The target is a Single Cache domain-containing protein from Holophagaceae.

Target sequence: MRNRCLIALAGLTCLASHAQGHTAAQAENVVRRAIVYAQKNGLDKLIQQTNQPNGIFHVGSGSDLYLLVIDRKGIARANGFKADIVGTNRMAIKDVDGKFYMRDLLELAKTKPSGWVDYKFANPISGKIERKSTYFEVYEDVAVCCGIYKP

Starting binder sequence: SKLTLDERFRRFREFLRRVKASGRPPTPEEKREAVRMLMAFQDNLPPNAQDDPEVMRQLEEMQDEVEELLRQ

The predicted pose of the binder on its target:
């Protein structure tokens, strides 16, 4: 009986962990690991390892903690969740308050080596308007980004 | 997956019309579907999207309508 209760608790713990989202430190760490990798292996290799299904930085649909690599024109170069968006314009998108958050991020990236942008996001899983923040760090001519949902 | 932005927009308007025709607030699943349709549109924006007034008008309309649905 107690082993069955422990199994149920372990299952509940997994659901709770999955539902809690991620911290700012986790997003910063994902980007830092990517930058270190790019410094050693080159930006093209980072992009490849983010986009391909078995890549080191590819997470697919199983995680909301993933890389976005975006160039100065607002074009996605890499996405660890969904490589389908590579080559699409990310700067034309605005949040529910009319904020062009990727445009704002790229403006900051012109003068700052790293930073955060806060915005609101319509979450397709919850069907609700939620707060999101994206960390960026500049590397060569791109911004290496990772976003988190703020509970 | 090979839908044009124009076809994605037309499908969204038909979806929205059906949701609103009931006279009831949208269900949680209808809210999620509206968000998915908006994201699919956004995820297919061409590199020059900001230079296309019709694409920008469609995007703004979809965003405003989804926000309205989500606040119900």
């Amino acid at each position: 009986m107690r082993n069955r209760c422990l199994i149920a608790l372990a299952g509940l713990t997994c659901l709770a962990s999955h539902a809690q989202g991620h911290t700012a430190a986790q997003a910063e760490n994902v980007v830092r690991r990517a930058i270190v990798y790019a410094q050693k292996n080159g930006l093209d290799k980072l992009i490849q390892q983010t986009n391909q299904p078995n890549g080191i930085f590819h997470v697919g649909s199983g995680s909301d903690l993933y890389l976005l690599v975006i160039d100065r024109k607002g074009i996605a170069r890499a996405n660890g969740f969904k490589a389908d968006i590579v080559g699409t314009n990310r700067m034309a998108i605005k949040d529910v308050d009319g904020k062009f958050y990727m445009r704002d991020l790229l403006e900051l990236a012109k003068t700052k080596p790293s930073g955060w942008v806060d915005y609101k996001f319509a979450n397709p899983i919850s069907g609700k308007i939620e707060r999101k923040s994206t960390y960026f760090e500049v590397y060569e001519d791109v911004a290496v980004c990772c976003g988190i949902y703020k509970p | 997956s090979k839908l044009t932005l124009d076809e994605r927009f037309r499908r969204f308007r038909e979806f929205l019309r059906r949701v609103k025709a009931s006279g009831r607030p949208p269900t949680p699943e209808e809210k999620r579907e509206a968000v998915r349709m908006l994201m699919a549109f956004q995820d297919n924006l061409p590199p020059n999207a900001q230079d296309d007034p019709e694409v920008m008008r469609q995007l703004e309309e979809m965003q405003d309508e989804v926000e309205e649905l989500l606040r119900q």

All structures and binding effects described here are computed predictions, and none has been measured.

The first candidate carries V35Y, in the binder's second helix, and its predicted binding deteriorates relative to the starting design. Val35 packs against the target's Ala122 and Pro124. Tyrosine keeps Ala122 and reaches Val96 and Ile129, but leaves Pro124. The binder's Arg32 also loses the target's Ile125 and Ser126, and its Met39 loses Pro124. The ring is probably too bulky to let the helix lie close to this target loop. The starting design remains the running best.

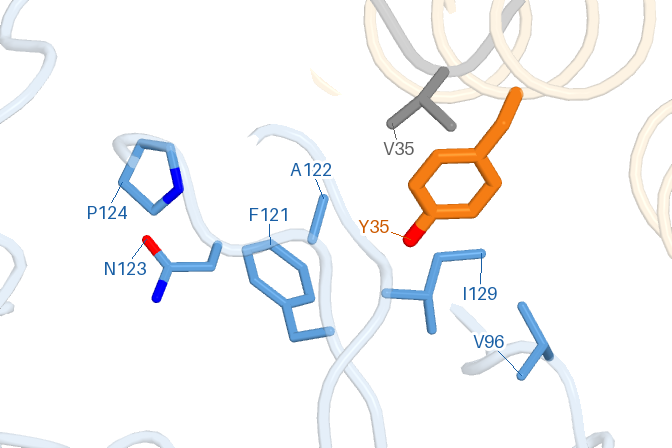
V35Y near the target's Val96, Ala122, Pro124 and Ile129, with the old side chain in gray, the new one in orange and target residues in blue. Throughout, dashed lines are the polar contacts of just the one model drawn; only those that persist from model to model count as bonds in the text.

For the R32Q variant, the predicted affinity declines. Arg32, on the same helix, packs against the target's Ile125 and Ser126, whereas glutamine finds no steady partner. The binder's Val35 and Met39 both let go of the target's Pro124, and new packing toward Ala122, Ile129 and Val96 does not appear to compensate. Arginine's length may be what lets it rest on the loop, so Arg32 stays.

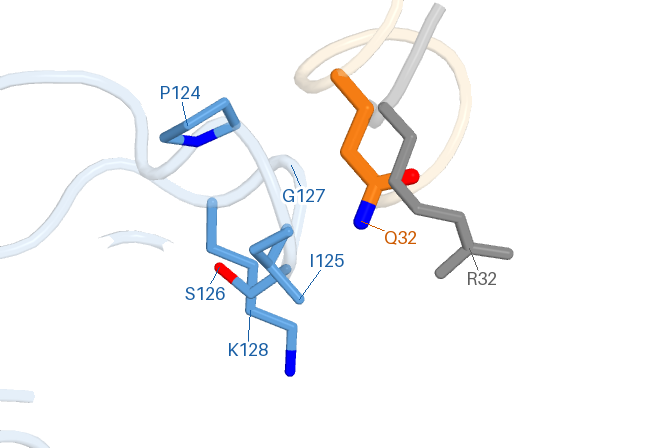
R32Q beside the target's Pro124, Ile125, Ser126 and Gly127.

The next replacement is A49V, and its computed effect on binding is favorable. Position 49 lies in the loop between the binder's second and third helices, where alanine and valine both pack against the target's Asn89. The unchanged partner leaves the gain unexplained, though valine's extra methyl groups may fill the space more snugly. This candidate becomes the running best.

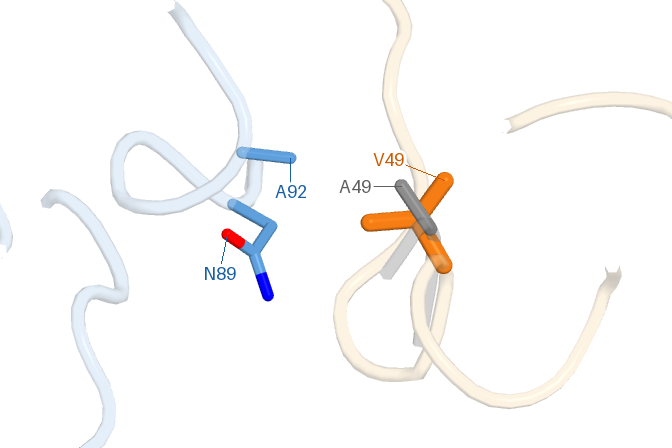
A49V with the target's Asn89 and Ala92.

V49W, made on that new running best, likely disfavors complex formation, and strongly. Valine rests on the target's Asn89, but with tryptophan the binder has no reliably predicted placement. Taken together, the three residues seen here suggest a space that rewards a little more bulk than alanine but cannot hold a large double ring. Val49 is kept.

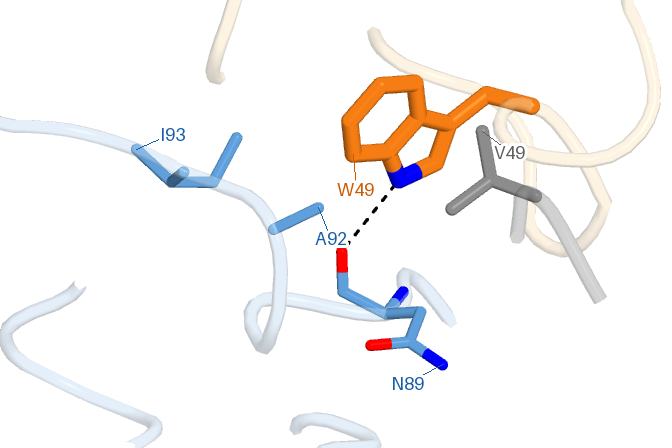
V49W near the target's Asn89, Ala92 and Ile93.

With L45Y, the predicted affinity is severely compromised. Leu45, in the same binder loop, forms a backbone-to-backbone hydrogen bond with the target's Asn89. The tyrosine candidate yields no trustworthy model of the complex. Tyrosine has the same backbone groups, so the trouble presumably comes from its side chain, which may keep the loop from taking the shape this bond requires. The replacement is dropped.

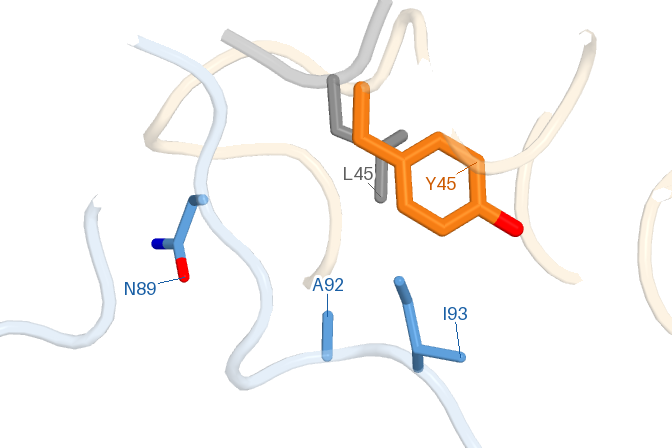
L45Y with the target's Asn89, Ala92 and Ile93.

My read on L59N is a probable loss in predicted affinity. Leu59, in the binder's third helix, packs against the target's Ala92. Asparagine hydrogen-bonds to that residue's backbone instead, and farther along the helix the binder's Arg71 loses its salt bridge with the target's Asp97. A polar group must shed water to form such a bond, which may make it a poor trade for nonpolar packing. Leu59 stays.

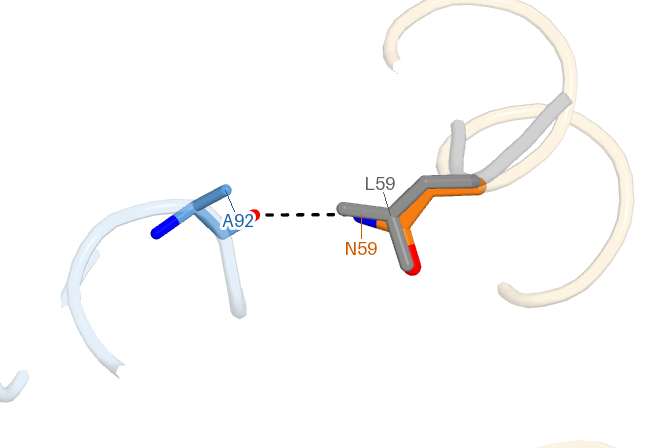
L59N beside the target's Ala92.

After P28E, modelled binding of the target deteriorates. Neither proline nor glutamate at this position in the binder's second helix touches the target steadily, so direct contacts offer no explanation. The binder's Arg32 does lose the target's Ile125 and Ser126, while Met39 takes over from Val35 on the target's Ala122. Proline's rigid backbone may help to set the helix in place. The running best is unchanged.

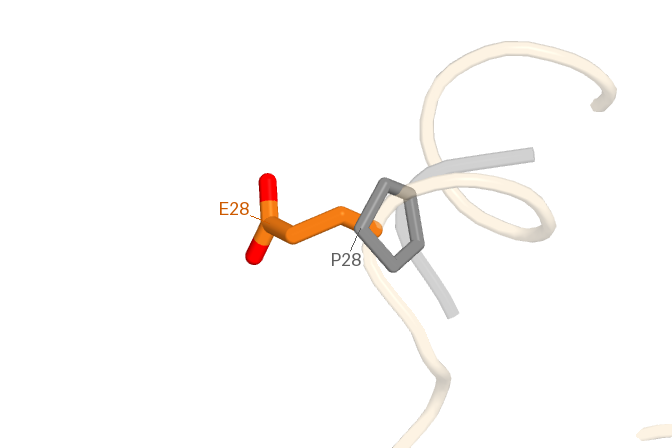
P28E, with no target residue close enough to be drawn.

For the D43K variant, the predicted affinity declines steeply. Asp43, in the binder's second helix, forms salt bridges with the target's Lys82 and Arg90 and packs on Ile85. Lysine keeps Ile85 and pairs with the target's Asp84, but gives up both original bridges. The binder's Arg32 and Val35 also lose packing on the target. Putting a positive charge beside two positive partners is the likely cause, and Asp43 is retained.

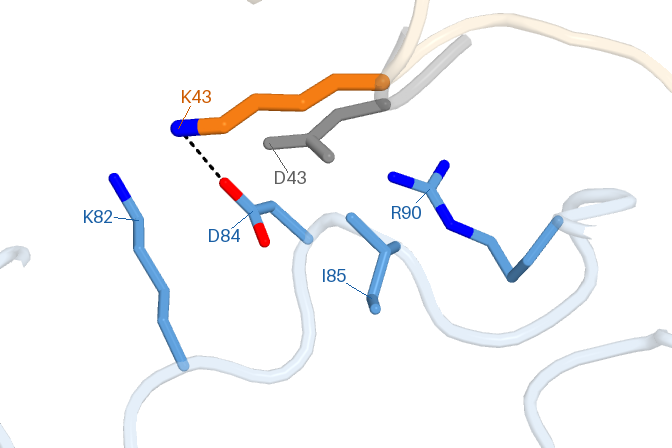
D43K among the target's Lys82, Asp84, Ile85 and Arg90.

V35A returns to an earlier position, and its computed effect on binding is favorable. Like valine, alanine packs against the target's Ala122 and Pro124. In addition, the binder's Arg36 now reaches Pro124, and its Leu70 gains packing on the target's Gly127 and Lys128. A smaller side chain probably lets both helices settle closer, which also fits the loss with tyrosine. The candidate, carrying Ala35 and Val49, becomes the running best.

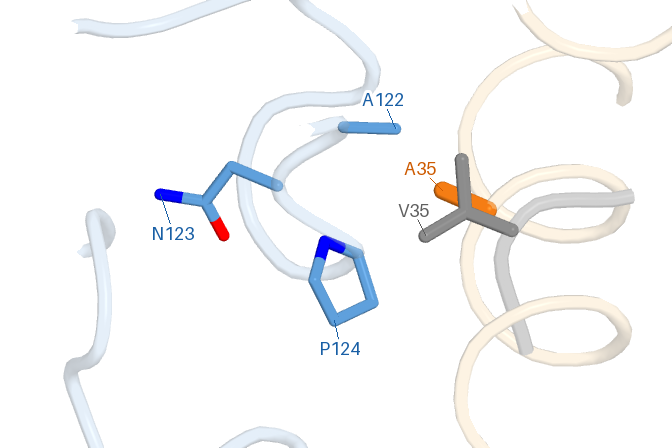
V35A against the target's Ala122, Asn123 and Pro124.

Q50L likely leaves complex formation unaffected. In the running best, Gln50 in the binder's loop only grazes the target's Asn89, Met91 and Ala92. Leucine packs on Met91 and Ala92, a reasonable match for a nonpolar side chain, yet no benefit follows. The position may be too peripheral for this packing to matter much, and Gln50 is kept.

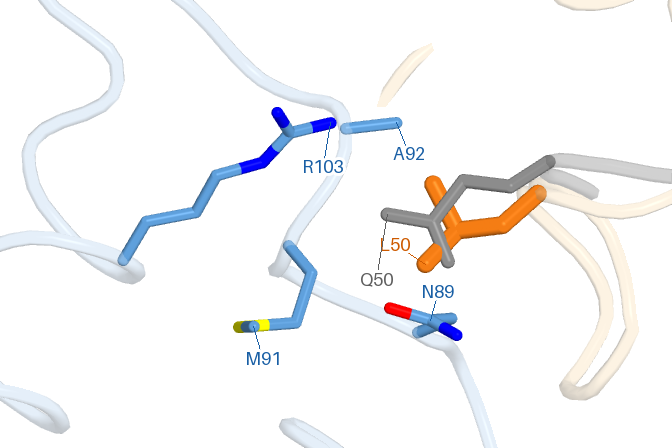
Q50L near the target's Asn89, Met91, Ala92 and Arg103.

With K31T, the predicted affinity is essentially unaltered. Lys31, in the binder's second helix, packs on the target's Gly127. Threonine preserves that packing and adds a hydrogen bond to the glycine's backbone. Meanwhile, the binder's Glu67 comes close to the target's Asp97, pairing two negative charges. The bond and the repulsion may offset each other, and the running best keeps Lys31.

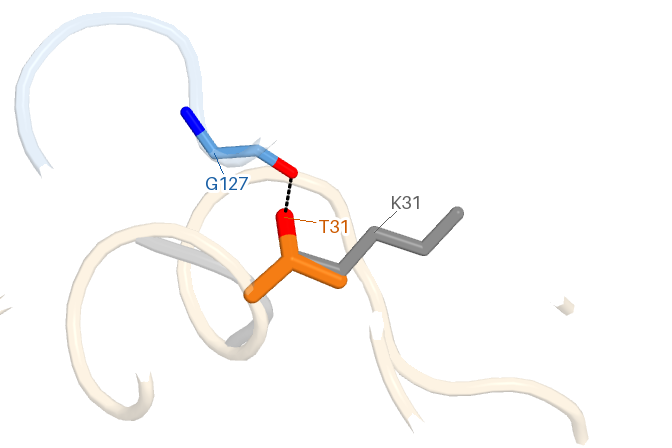
K31T beside the target's Gly127.

I read L45F as a probable large loss in predicted affinity. In the running best, Leu45 packs on the target's Ile93 as well as making its backbone bond with Asn89. With phenylalanine, the binder's position on the target becomes uncertain. This ring lacks tyrosine's hydroxyl and fares similarly, which points to size or shape more than polarity. Leu45 stays.

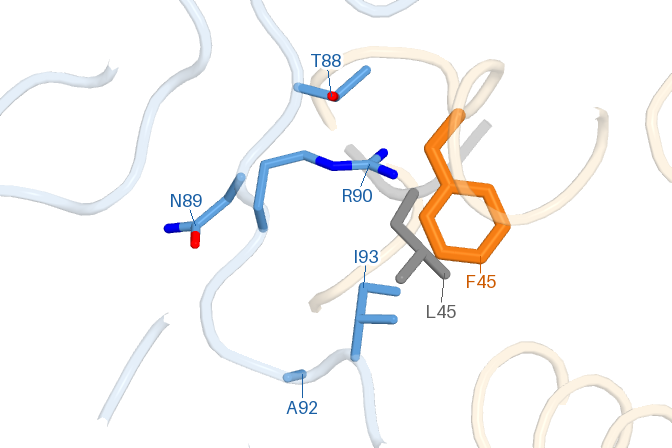
L45F near the target's Asn89, Arg90, Ala92 and Ile93.

After L45R, modelled binding deteriorates sharply. Again there is no dependable complex in which to look for leucine's contacts with the target's Asn89 and Ile93. Arginine is flexible, but it is long and charged. All three replacements here are larger than leucine, suggesting a tight space, whether against the target or within the binder's own fold. This one is also dropped.

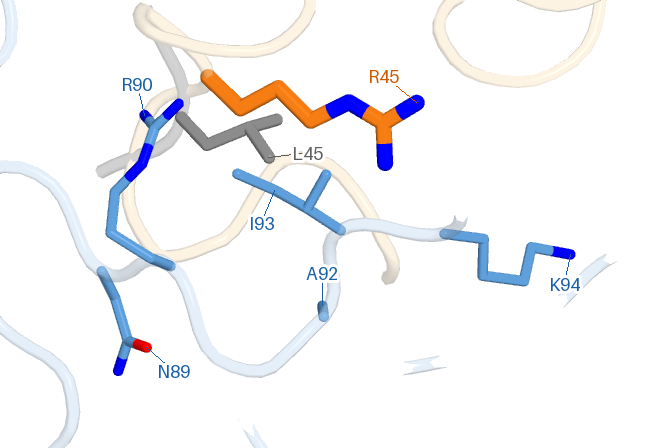
L45R near the target's Asn89, Arg90, Ile93 and Lys94.

For the V66F variant, the predicted affinity declines. Val66, in the binder's third helix, just brushes the target's Ala122. Phenylalanine packs on the target's Val96, and the whole binder shifts. New contacts appear, including a hydrogen bond from the binder's Gln50 to the target's Asn89, but the binder's Lys31 and Arg32 lose the target's Ile125, Ser126 and Gly127. The ring seems to lever the binder off that loop, so Val66 is retained.

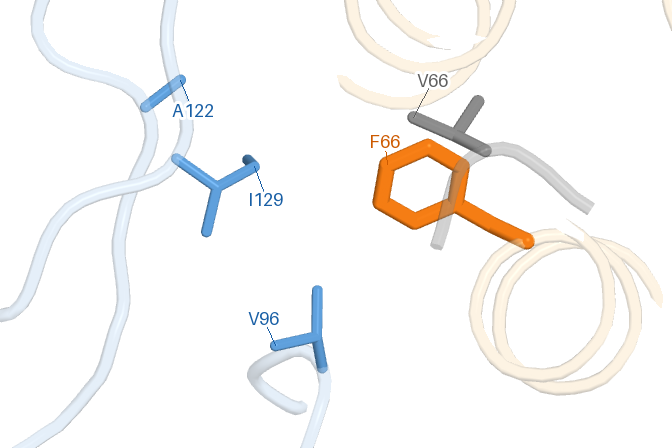
V66F with the target's Val96, Ala122 and Ile129.

The replacement K31R has a strongly unfavorable computed effect on binding. Arginine packs on the target's Gly127, as lysine does, and the binder's Arg32 gains Pro124. However, the binder's Ala35 loses the target's Ala122, its Leu70 loses Gly127 and Lys128, and its Glu67 approaches the like-charged Asp97. That last contact also appears with the tolerated threonine, so the lost packing is the likelier cause, perhaps because arginine's broad tip needs more room. Lys31 stays.

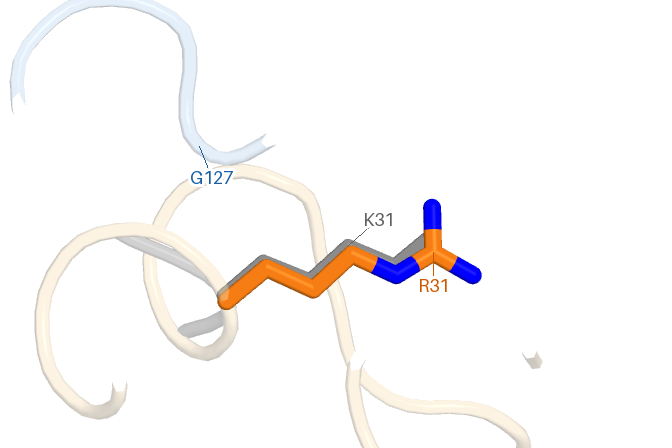
K31R beside the target's Gly127.

P46L likely disfavors complex formation by a wide margin. Pro46, in the binder's loop, makes only glancing contact with the target's Asn89, yet the leucine candidate cannot be placed on the target with confidence. So slight a contact does not account for the result. Proline restricts the backbone and may hold its neighbors Leu45 and Pro47 ready to hydrogen-bond with Asn89. The running best is unchanged.

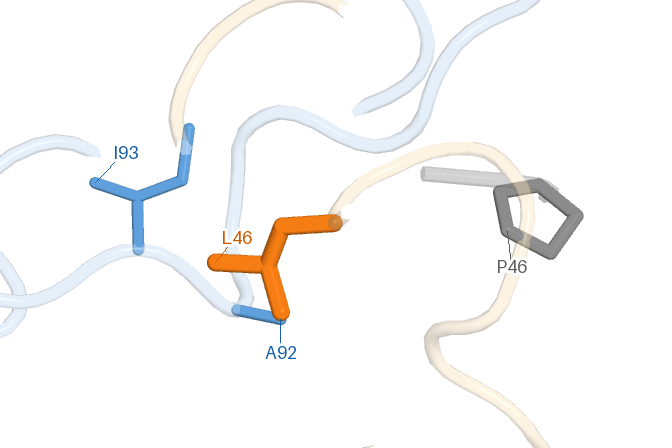
P46L, laid onto the earlier design's pose, near the target's Ala92 and Ile93.

With E67L, the predicted affinity is heavily compromised. Glu67, in the binder's third helix, packs on the target's Val96, and leucine does too. On the neighboring helix, though, the binder's Lys31, Arg32 and Ala35 lose the target's Gly127, Ile125 and Ala122, respectively. Leucine may look like a natural partner for valine, but its branched bulk seems to disturb how the binder sits. It is not carried forward.

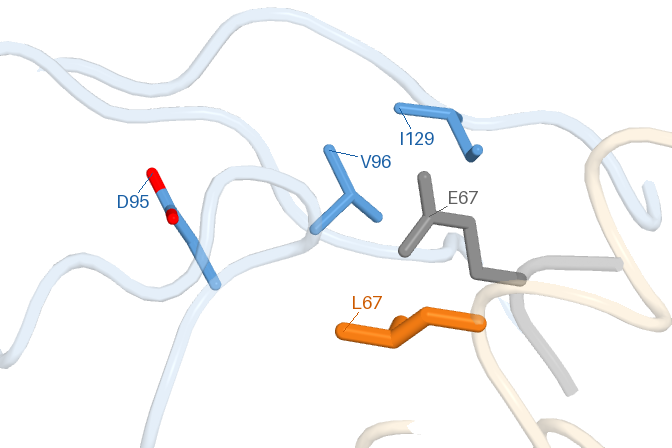
E67L near the target's Asp95, Val96 and Ile129.

My read on E67S is a probable gain in predicted affinity. Serine keeps glutamate's packing on the target's Val96 and adds a hydrogen bond to its backbone. The binder's Arg71 also bonds to that backbone, although its Leu45 loses packing on the target's Ile93. Removing a negative charge near the target's Asp97 may help, but leucine removes it too, so serine's small size and hydroxyl are the more plausible explanation. This candidate becomes the running best.

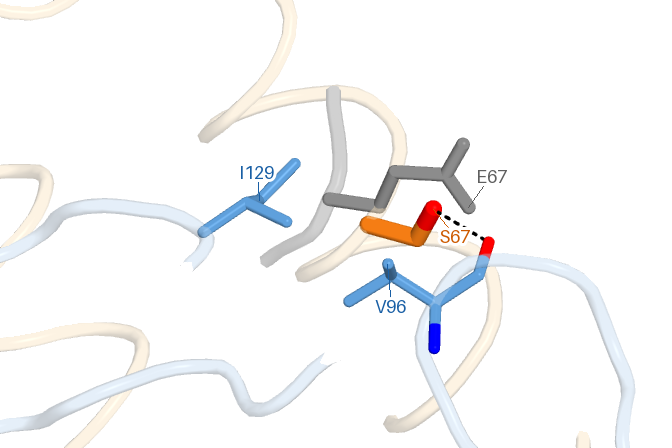
E67S with the target's Val96 and Ile129.

The best design overall combines A49V, V35A and E67S. It is predicted to bind far better than the starting design, and its interface is modelled with confidence.

Final binder sequence: SKLTLDERFRRFREFLRRVKASGRPPTPEEKREAARMLMAFQDNLPPNVQDDPEVMRQLEEMQDEVSELLRQ

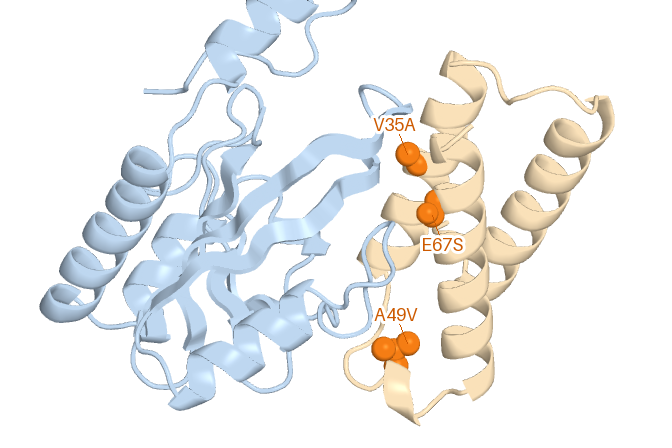
The whole final complex, with the target in pale blue, the binder in pale orange and the side chains that differ from the start as orange spheres.

The predictions favor a binder that lies close against the target's stretch from Ala122 to Ile129. That calls for a small side chain at binder position 35, the long Arg32 on the target's Ile125 and Ser126, and lysine or threonine at binder position 31. The binder's Arg36, Met39 and Leu70 complete this packing.

Around the target's Lys82, Asn89 and Arg90, the predictions favor an acidic residue at binder position 43 and an intact loop, with Leu45, Pro46 and Pro47, plus the modest nonpolar bulk of Val49. Along the target's Ala92 to Asp97, they favor the nonpolar Leu59 and the small, hydrogen-bonding Ser67. In the final model, the binder's Glu60 and Asp64 also pair with the target's Lys94, and its Arg71 with Asp97.

The changes that the predictions disfavor are aromatic rings at binder positions 35, 45, 49 and 66, arginine at 31 or 45, a positive charge at 43, leucine at 67, and the replacement of Pro28 or Pro46. A new contact tends not to help when it costs the binder its close fit elsewhere.